Biochemist: The target is a protein from Alicyclobacillaceae containing a Phage-Barnase-EndoU-ColicinE5/D-RelE like nuclease 3 domain.

Its sequence, possibly just one domain, is: MPCKEVFTGHVAIQGEDFRRIQEAADRGQNLWRLSPVRTAQEVGTRHLGFRMNDIYTLVEQYRDADSGLMYAVVRVKHRDCVFLVRLYQPVKQGAGGIWVVQSVVEIT

The starting minibinder, 90 residues long, is: QKYRPSWREIEELAFIVKFLLDNPGFKGGSTSEAVAATLAKMSYEEVKAEIEKIPNKRNRKRALRILKRLAKKDPKRVQRAFKAFLKYTA

This is the structural model for those sequences.
């Protein structure tokens, strides 16, 4: 298991107020949150054990029929390991909506 | 065709690919991408036969459960699932 420093599983969202975060993005703050790739990178490096120079690739973006929420999957190549990061938009759907990380799975 | 695996299915497909990749008797490739590509061309019965060769009982049993669930309504769904999984390995 060469990449044990990387978190996998469900990402607990504690203390975050998504509506306030969305409002800040609406005012032009933290605009990286409007990109699933940039969000995966910023959250990943800060909290999940990824590196800024890992390779982040948007693989898929889709609307979940059951919830109506937009989801994205970002592949992260970290050293010799490959991970998928799933993100969703909790407040607004589409170009103006923030992305948050939901879960990480290793697929190496 | 337009099959999109659920997040659970991605994890389950990754499990099968990993333990076939690690099985020295499996000749389907030396990377996860190569293994998935080989599995995408195999029938349900062919995939099942390879899974049955996995030495570790717990891993074999779990892989068989995953395979049966994938194939429940249509055995050809197995090939479509591994084909869709390839999208994530590139």
């Amino acid at each position: 298991m060469p990449c044990k420093e990387v978190f996998t599983g469900h990402v607990a969202i504690q203390g975050e107020d998504f509506r306030r975060i969305q409002e800040a993005a609406d005012r032009g703050q933290n605009l990286w949150r409007l990109s699933p790739v940039r969000t995966a990178q910023e959250v990943g490096t800060r909290h999940l054990g990824f590196r800024m120079n890992d390779i982040y690739t948007l693989v898929e973006q889709y609307r979940d029929a059951d919830s109506g929420l937009m989801y994205a999957v970002v592949r992260v190549k970290h050293r010799d390991c490959v991970f998928l990061v799933r993100l969703y938009q909790p407040v607004k759907q589409g170009a103006g909506g923030i992305w948050v990380v939901q879960s990480v799975v290793e697929i190496t | 065709q337009k099959y999109r695996p659920s997040w659970r299915e991605i994890e389950e497909l990754a499990f099968i690919v990993k333990f076939l990749l690690d099985n020295p008797g499996f000749k389907g490739g030396s990377t996860s991408e190569a293994v998935a590509a080989t599995l995408a061309k195999m029938s349900y019965e062919e995939v099942k036969a390879e899974i049955e060769k996995i030495p570790n009982k717990r891993n074999r049993k779990r892989a068989l459960r995953i395979l049966k669930r994938l194939a429940k309504k249509d055995p050809k769904r197995v090939q479509r699932a591994f084909k869709a999984f390839l999208k994530y390995t590139a």

Where is the site?

Structural biologist: Mostly on target strands, taking in V59, E60, Y62, V73, R75, V82, L84 to R86 and S103 to E106, plus loop residues I107 and T108. All the structures and binding effects we discuss are computed, not measured.

Biochemist: Each binder mutant is made from the running best and compared with it. What does K to Y at position 87 do?

Structural biologist: K87, in helix 5, forms a salt bridge with target E60. Predicted binding is far weaker, and the mutant cannot be placed reliably. Losing the positive charge may contribute.

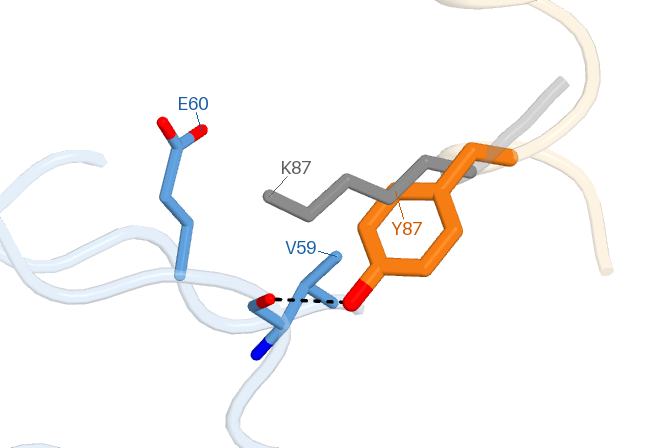
K to Y at position 87 near target V59 and E60, with the old side chain gray, the new one orange and target residues blue. Dashes in these pictures mark polar contacts in a single prediction; a bond that most other predictions lack is treated as absent in the text.

Biochemist: And Y to A at position 88?

Structural biologist: Y88 lies against target V59, V73 and L84, hydrogen bonds to E60, and makes a backbone hydrogen bond with R75. Predicted affinity falls sharply, and no dependable pose emerges. Alanine probably leaves that hydrophobic patch uncovered.

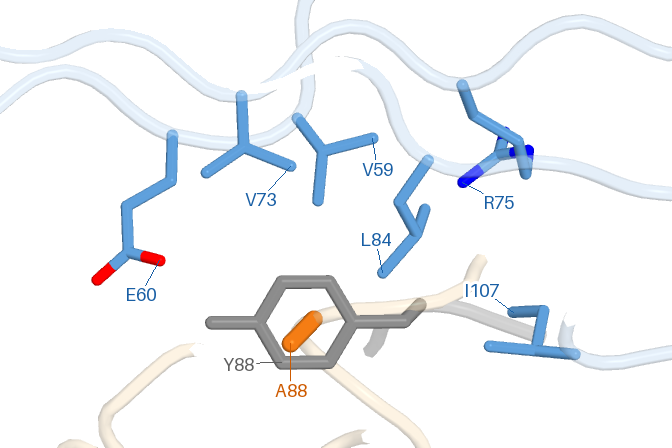
Y to A at position 88, overlaid on the earlier pose, with target V59, E60, V73, R75 and L84.

Biochemist: What about F to Y at position 85?

Structural biologist: F85, also in helix 5, rests on target I107. The modelled interface improves, making this the running best. Tyrosine adds a hydroxyl but only grazes I107, so the contacts don't explain the gain.

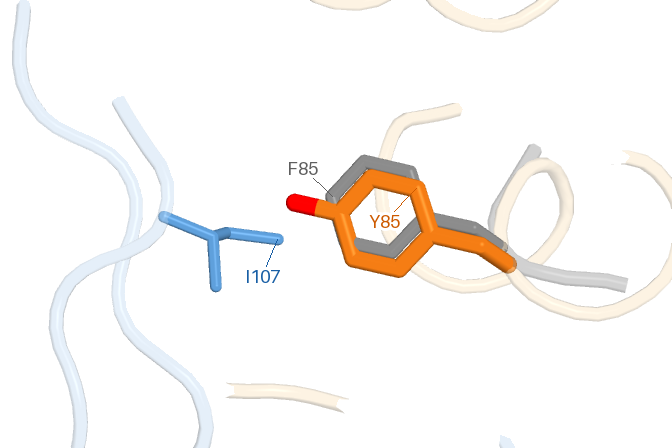
F to Y at position 85, beside target I107.

Biochemist: Suppose we combine R to V at position 4 with K to Y at position 87?

Structural biologist: Both old residues form salt bridges with target E60. R4, in a loop, also touches target Y62, while K87 meets V59 and R75. The mutant is much less likely to bind, by the model, and its placement is uncertain. Lost charge pairing is plausible, but the effect of valine isn't isolated.

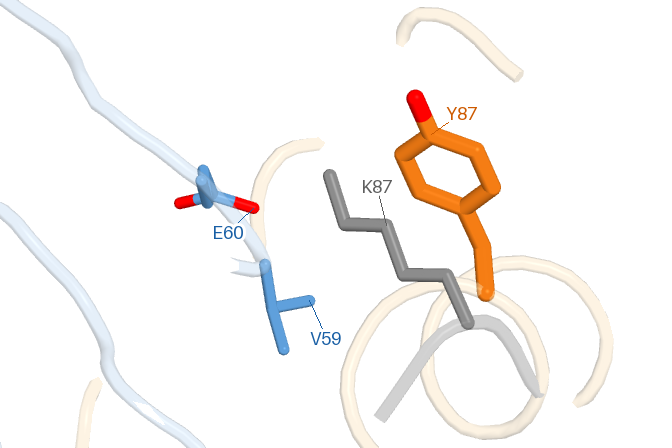
K to Y at position 87, overlaid on the earlier pose, with target V59 and E60.

Biochemist: How does W to D at position 7 fare?

Structural biologist: W7, in helix 1, spans target V73, L84, R86, S103 and V105, and hydrogen bonds to S103. Predicted binding is much weaker, with no trustworthy pose. A small, charged side chain probably suits this largely hydrophobic surface poorly.

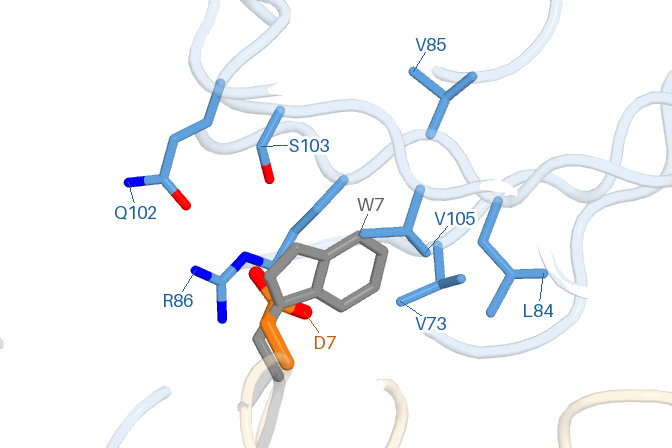
W to D at position 7, overlaid on the earlier pose, with target V73, L84, R86, S103 and V105.

Biochemist: And S to A at position 32?

Structural biologist: S32, in helix 2, hydrogen bonds to the backbone of target T108. Predicted affinity falls, so serine stays. Alanine touches T108, which apparently doesn't make up for the lost bond.

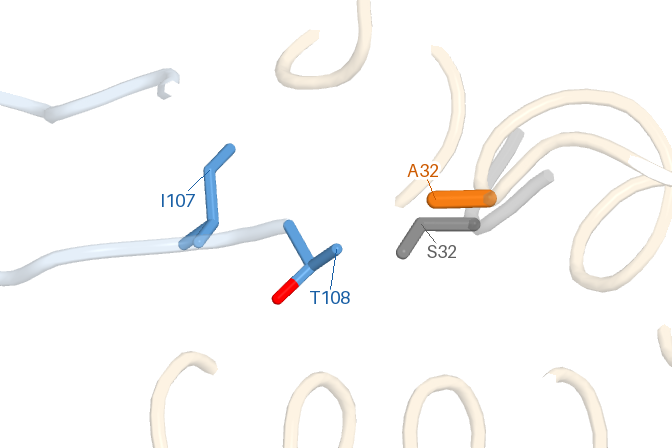
S to A at position 32, near target I107 and T108.

Biochemist: What happens with W to Y at position 7?

Structural biologist: Tryptophan covers the target patch around L84 and V105. This mutant is expected to be a far weaker binder, and its pose is unresolved. An aromatic ring alone seems insufficient; the indole's size and shape may matter.

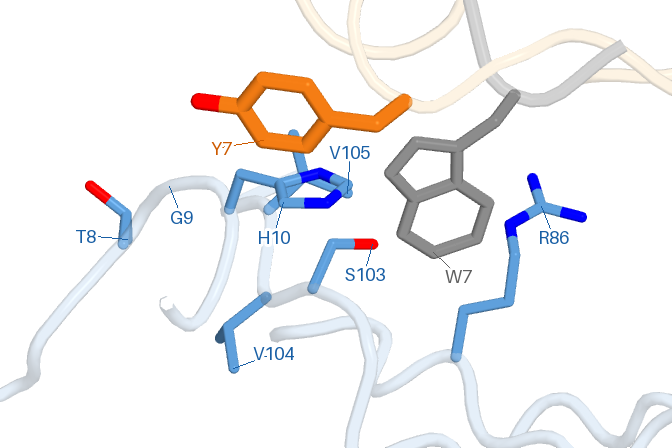
W to Y at position 7, with target H10, R86, S103 and V105.

Biochemist: And I to M at position 10?

Structural biologist: I10, in helix 1, leans on target L84. The modelled interface deteriorates badly, leaving no reliable contacts to read. Flexible methionine may fit less snugly than branched isoleucine.

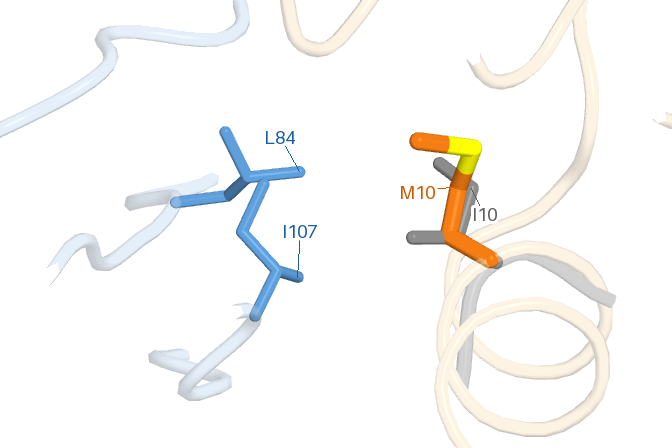
I to M at position 10, overlaid on the earlier pose, with target L84 and I107.

Biochemist: What about A to G at position 14?

Structural biologist: A14 touches target I107. Predicted affinity falls steeply, without a settled pose. Glycine removes the methyl group and may destabilize helix 1.

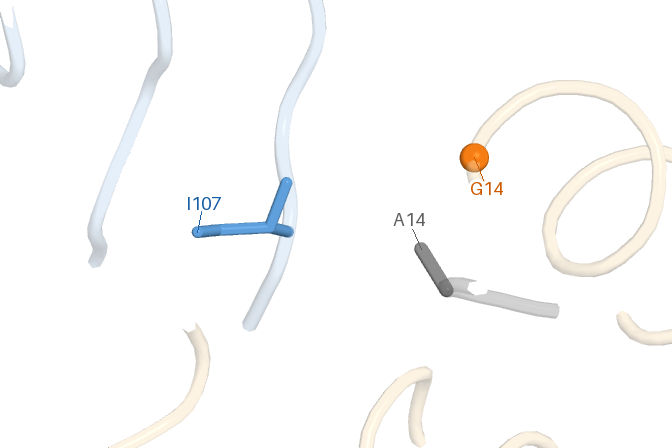
A to G at position 14, beside target I107.

Biochemist: How about A to L at position 14 with Y to H at position 88?

Structural biologist: A14 meets target I107, while Y88 contacts V59, V73 and L84 and hydrogen bonds to E60. Predicted binding is far weaker, and the arrangement is uncertain. Leucine might crowd its neighbours, or histidine cover less surface; their effects can't be separated.

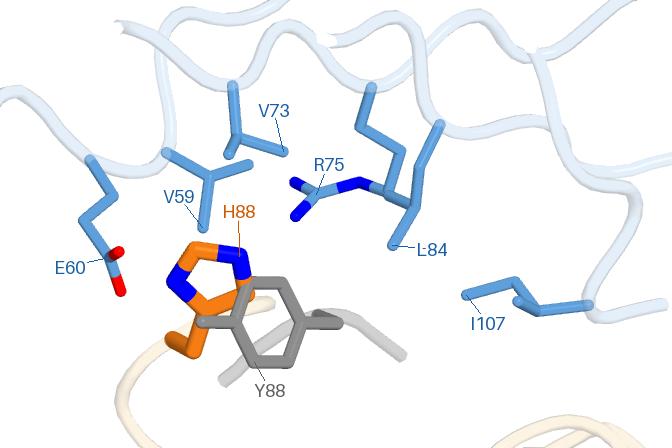
Y to H at position 88, overlaid on the earlier pose, with target V59, E60, V73 and L84.

Biochemist: And W to E at position 7?

Structural biologist: W7 sits across the target strands, bonded to S103. By the model, the mutant is much less likely to bind, with no convincing placement. Glutamate reaches further than aspartate, but presumably cannot replace the ring's packing, even with target R86 nearby.

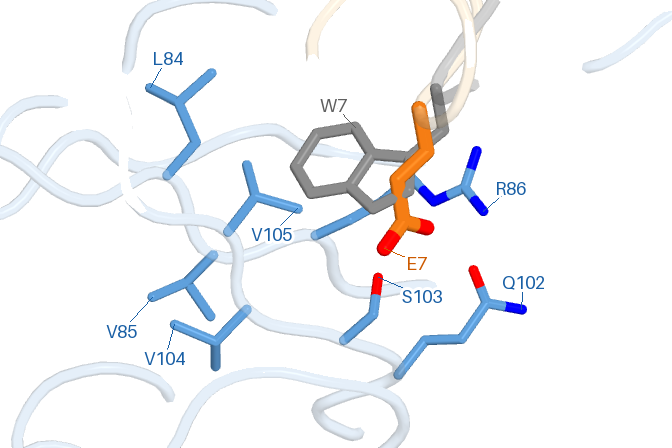
W to E at position 7, overlaid on the earlier pose, with target L84, R86, S103 and V105.

Biochemist: What do T to L at position 89 and A to Q at position 90 do together?

Structural biologist: T89, in helix 5, just brushes target I107, and the terminal A90 hardly reaches target R75. Predicted affinity rises greatly, and both mutations enter the running best. L89 nestles against target V82, I107 and T108, while Q90 still only grazes R75. Leucine's hydrophobic packing is a plausible reason, but neither mutation is tested alone.

Elsewhere, W7 gains contact with target V85 and V104, and S32 trades its hydrogen bond to T108 for simple packing. A14 loses its packing against I107, and K87 its salt bridge, so that bridge appears dispensable here.

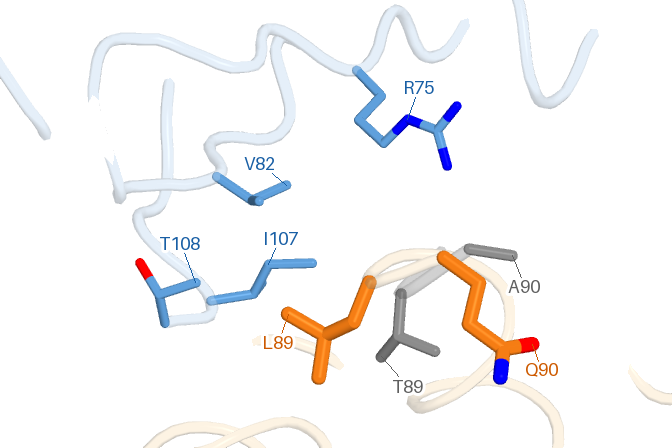
T to L at position 89 and A to Q at position 90, with target R75, V82, I107 and T108.

Biochemist: And A to I at position 14 with Y to D at position 88?

Structural biologist: A14 now skims target E106, while Y88 contacts V59, E60, R75 and L84. The modelled interface deteriorates severely, with no reliable pose. Aspartate may repel E60 and isoleucine may be too bulky, though either mutation could be responsible.

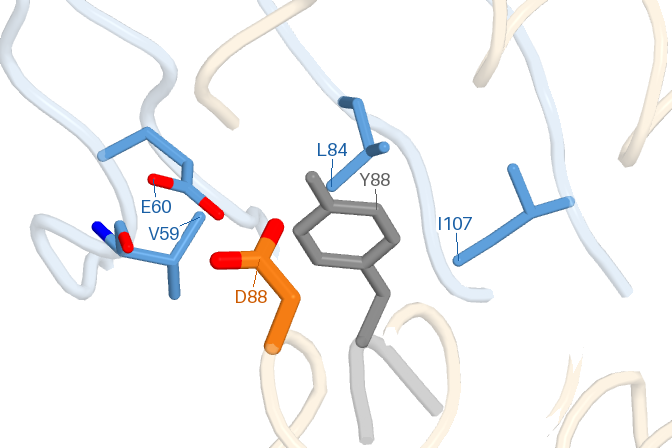
Y to D at position 88, overlaid on the earlier pose, with target V59, E60, L84 and I107.

Biochemist: What does S to A at position 32 do in this background?

Structural biologist: S32 now touches target T108 without a hydrogen bond. Predicted binding is stronger, and this becomes the running best. Alanine keeps the contact. With no bond to T108 left to lose, its preference for helices may tip the balance.

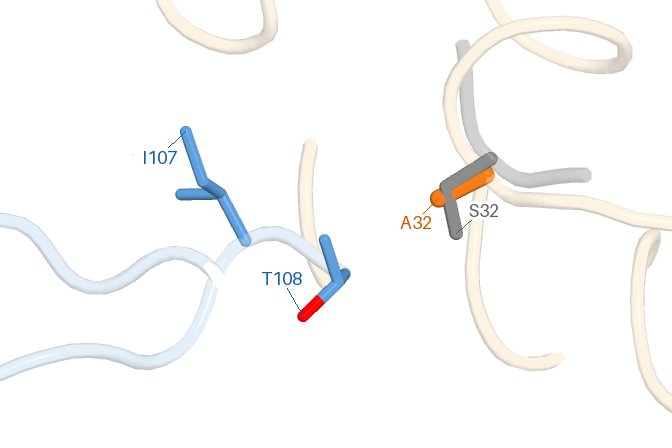
S to A at position 32, beside target I107 and T108.

Biochemist: And Y to F at position 85?

Structural biologist: Y85 now rests against target I107 and hydrogen bonds to its backbone. The mutant is expected to be a weaker binder, so tyrosine stays. Phenylalanine keeps the packing but lacks the bonding hydroxyl, a likely cause. L89 also loses contact with target T108, although R4 gains a salt bridge with E60.

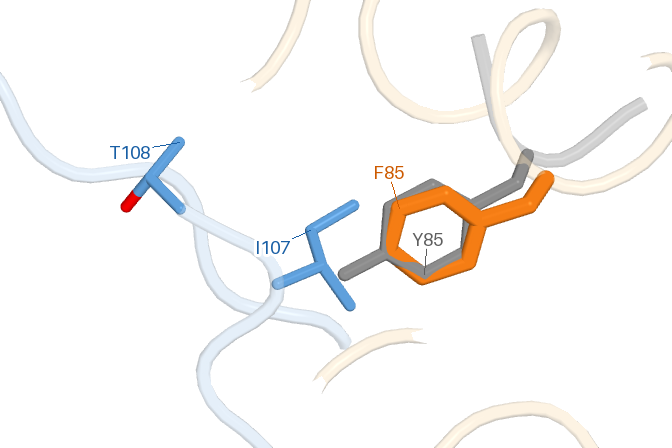
Y to F at position 85, near target I107 and T108.

Biochemist: What about Y to F at position 88?

Structural biologist: Y88 lies against target V59, E60 and L84, with hydrogen bonds to E60 and R75. Predicted affinity falls a long way. Phenylalanine retains V59, L84 and the backbone bond with R75, but loses E60, suggesting that the hydroxyl's hydrogen bond matters greatly.

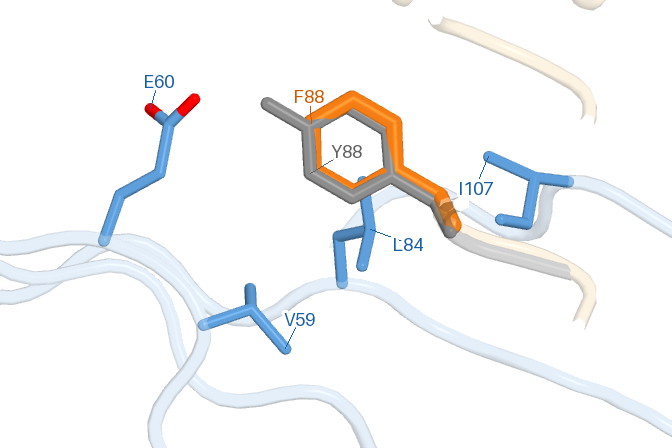
Y to F at position 88, with target V59, E60, L84 and I107.

Biochemist: And W to L at position 7?

Structural biologist: W7 now covers target V73, L84 to R86 and S103 to V105, still bonded to S103. Predicted binding is far weaker, with no clear pose. Hydrophobicity alone seems inadequate, since leucine offers neither a broad ring nor a side-chain hydrogen bond donor.

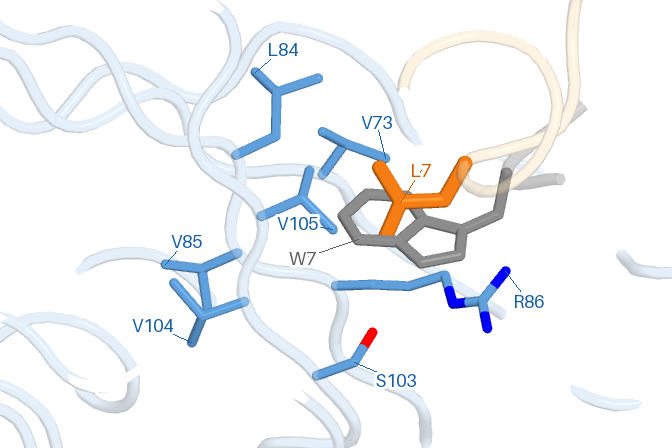
W to L at position 7, overlaid on the earlier pose, with target V73, L84, R86, S103 and V105.

Biochemist: Which design is best overall?

Structural biologist: The one carrying A32, Y85, L89 and Q90. Its predicted binding is far stronger than the start's, and its interface is modelled with confidence.

Its sequence is: QKYRPSWREIEELAFIVKFLLDNPGFKGGSTAEAVAATLAKMSYEEVKAEIEKIPNKRNRKRALRILKRLAKKDPKRVQRAFKAYLKYLQ

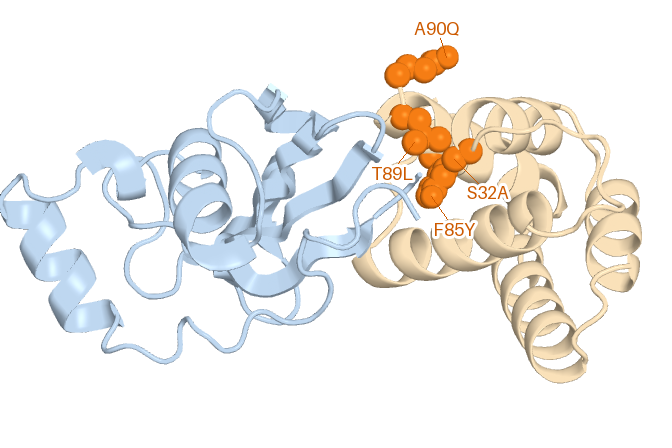
The final complex, with the target pale blue, the binder pale orange and side chains that differ from the start as orange spheres.

Biochemist: So what does this target want from a binder?

Structural biologist: The predictions favor two aromatic anchors that both pack and hydrogen bond: W7 with target S103, and Y88 with target E60. Around them, binder I10 meets L84, E11 meets V105, and R4 meets E60 and Y62. Near target I107 and T108, they favor tyrosine at 85, leucine at 89 together with glutamine at 90, and alanine at 32 once serine's hydrogen bond is gone.

They disfavor acidic or smaller replacements for W7, removing either tyrosine's hydroxyl, methionine at 10, glycine at 14 and tyrosine at 87. Larger residues at 14 appear only alongside mutations at 88, so alanine remains the cautious choice there.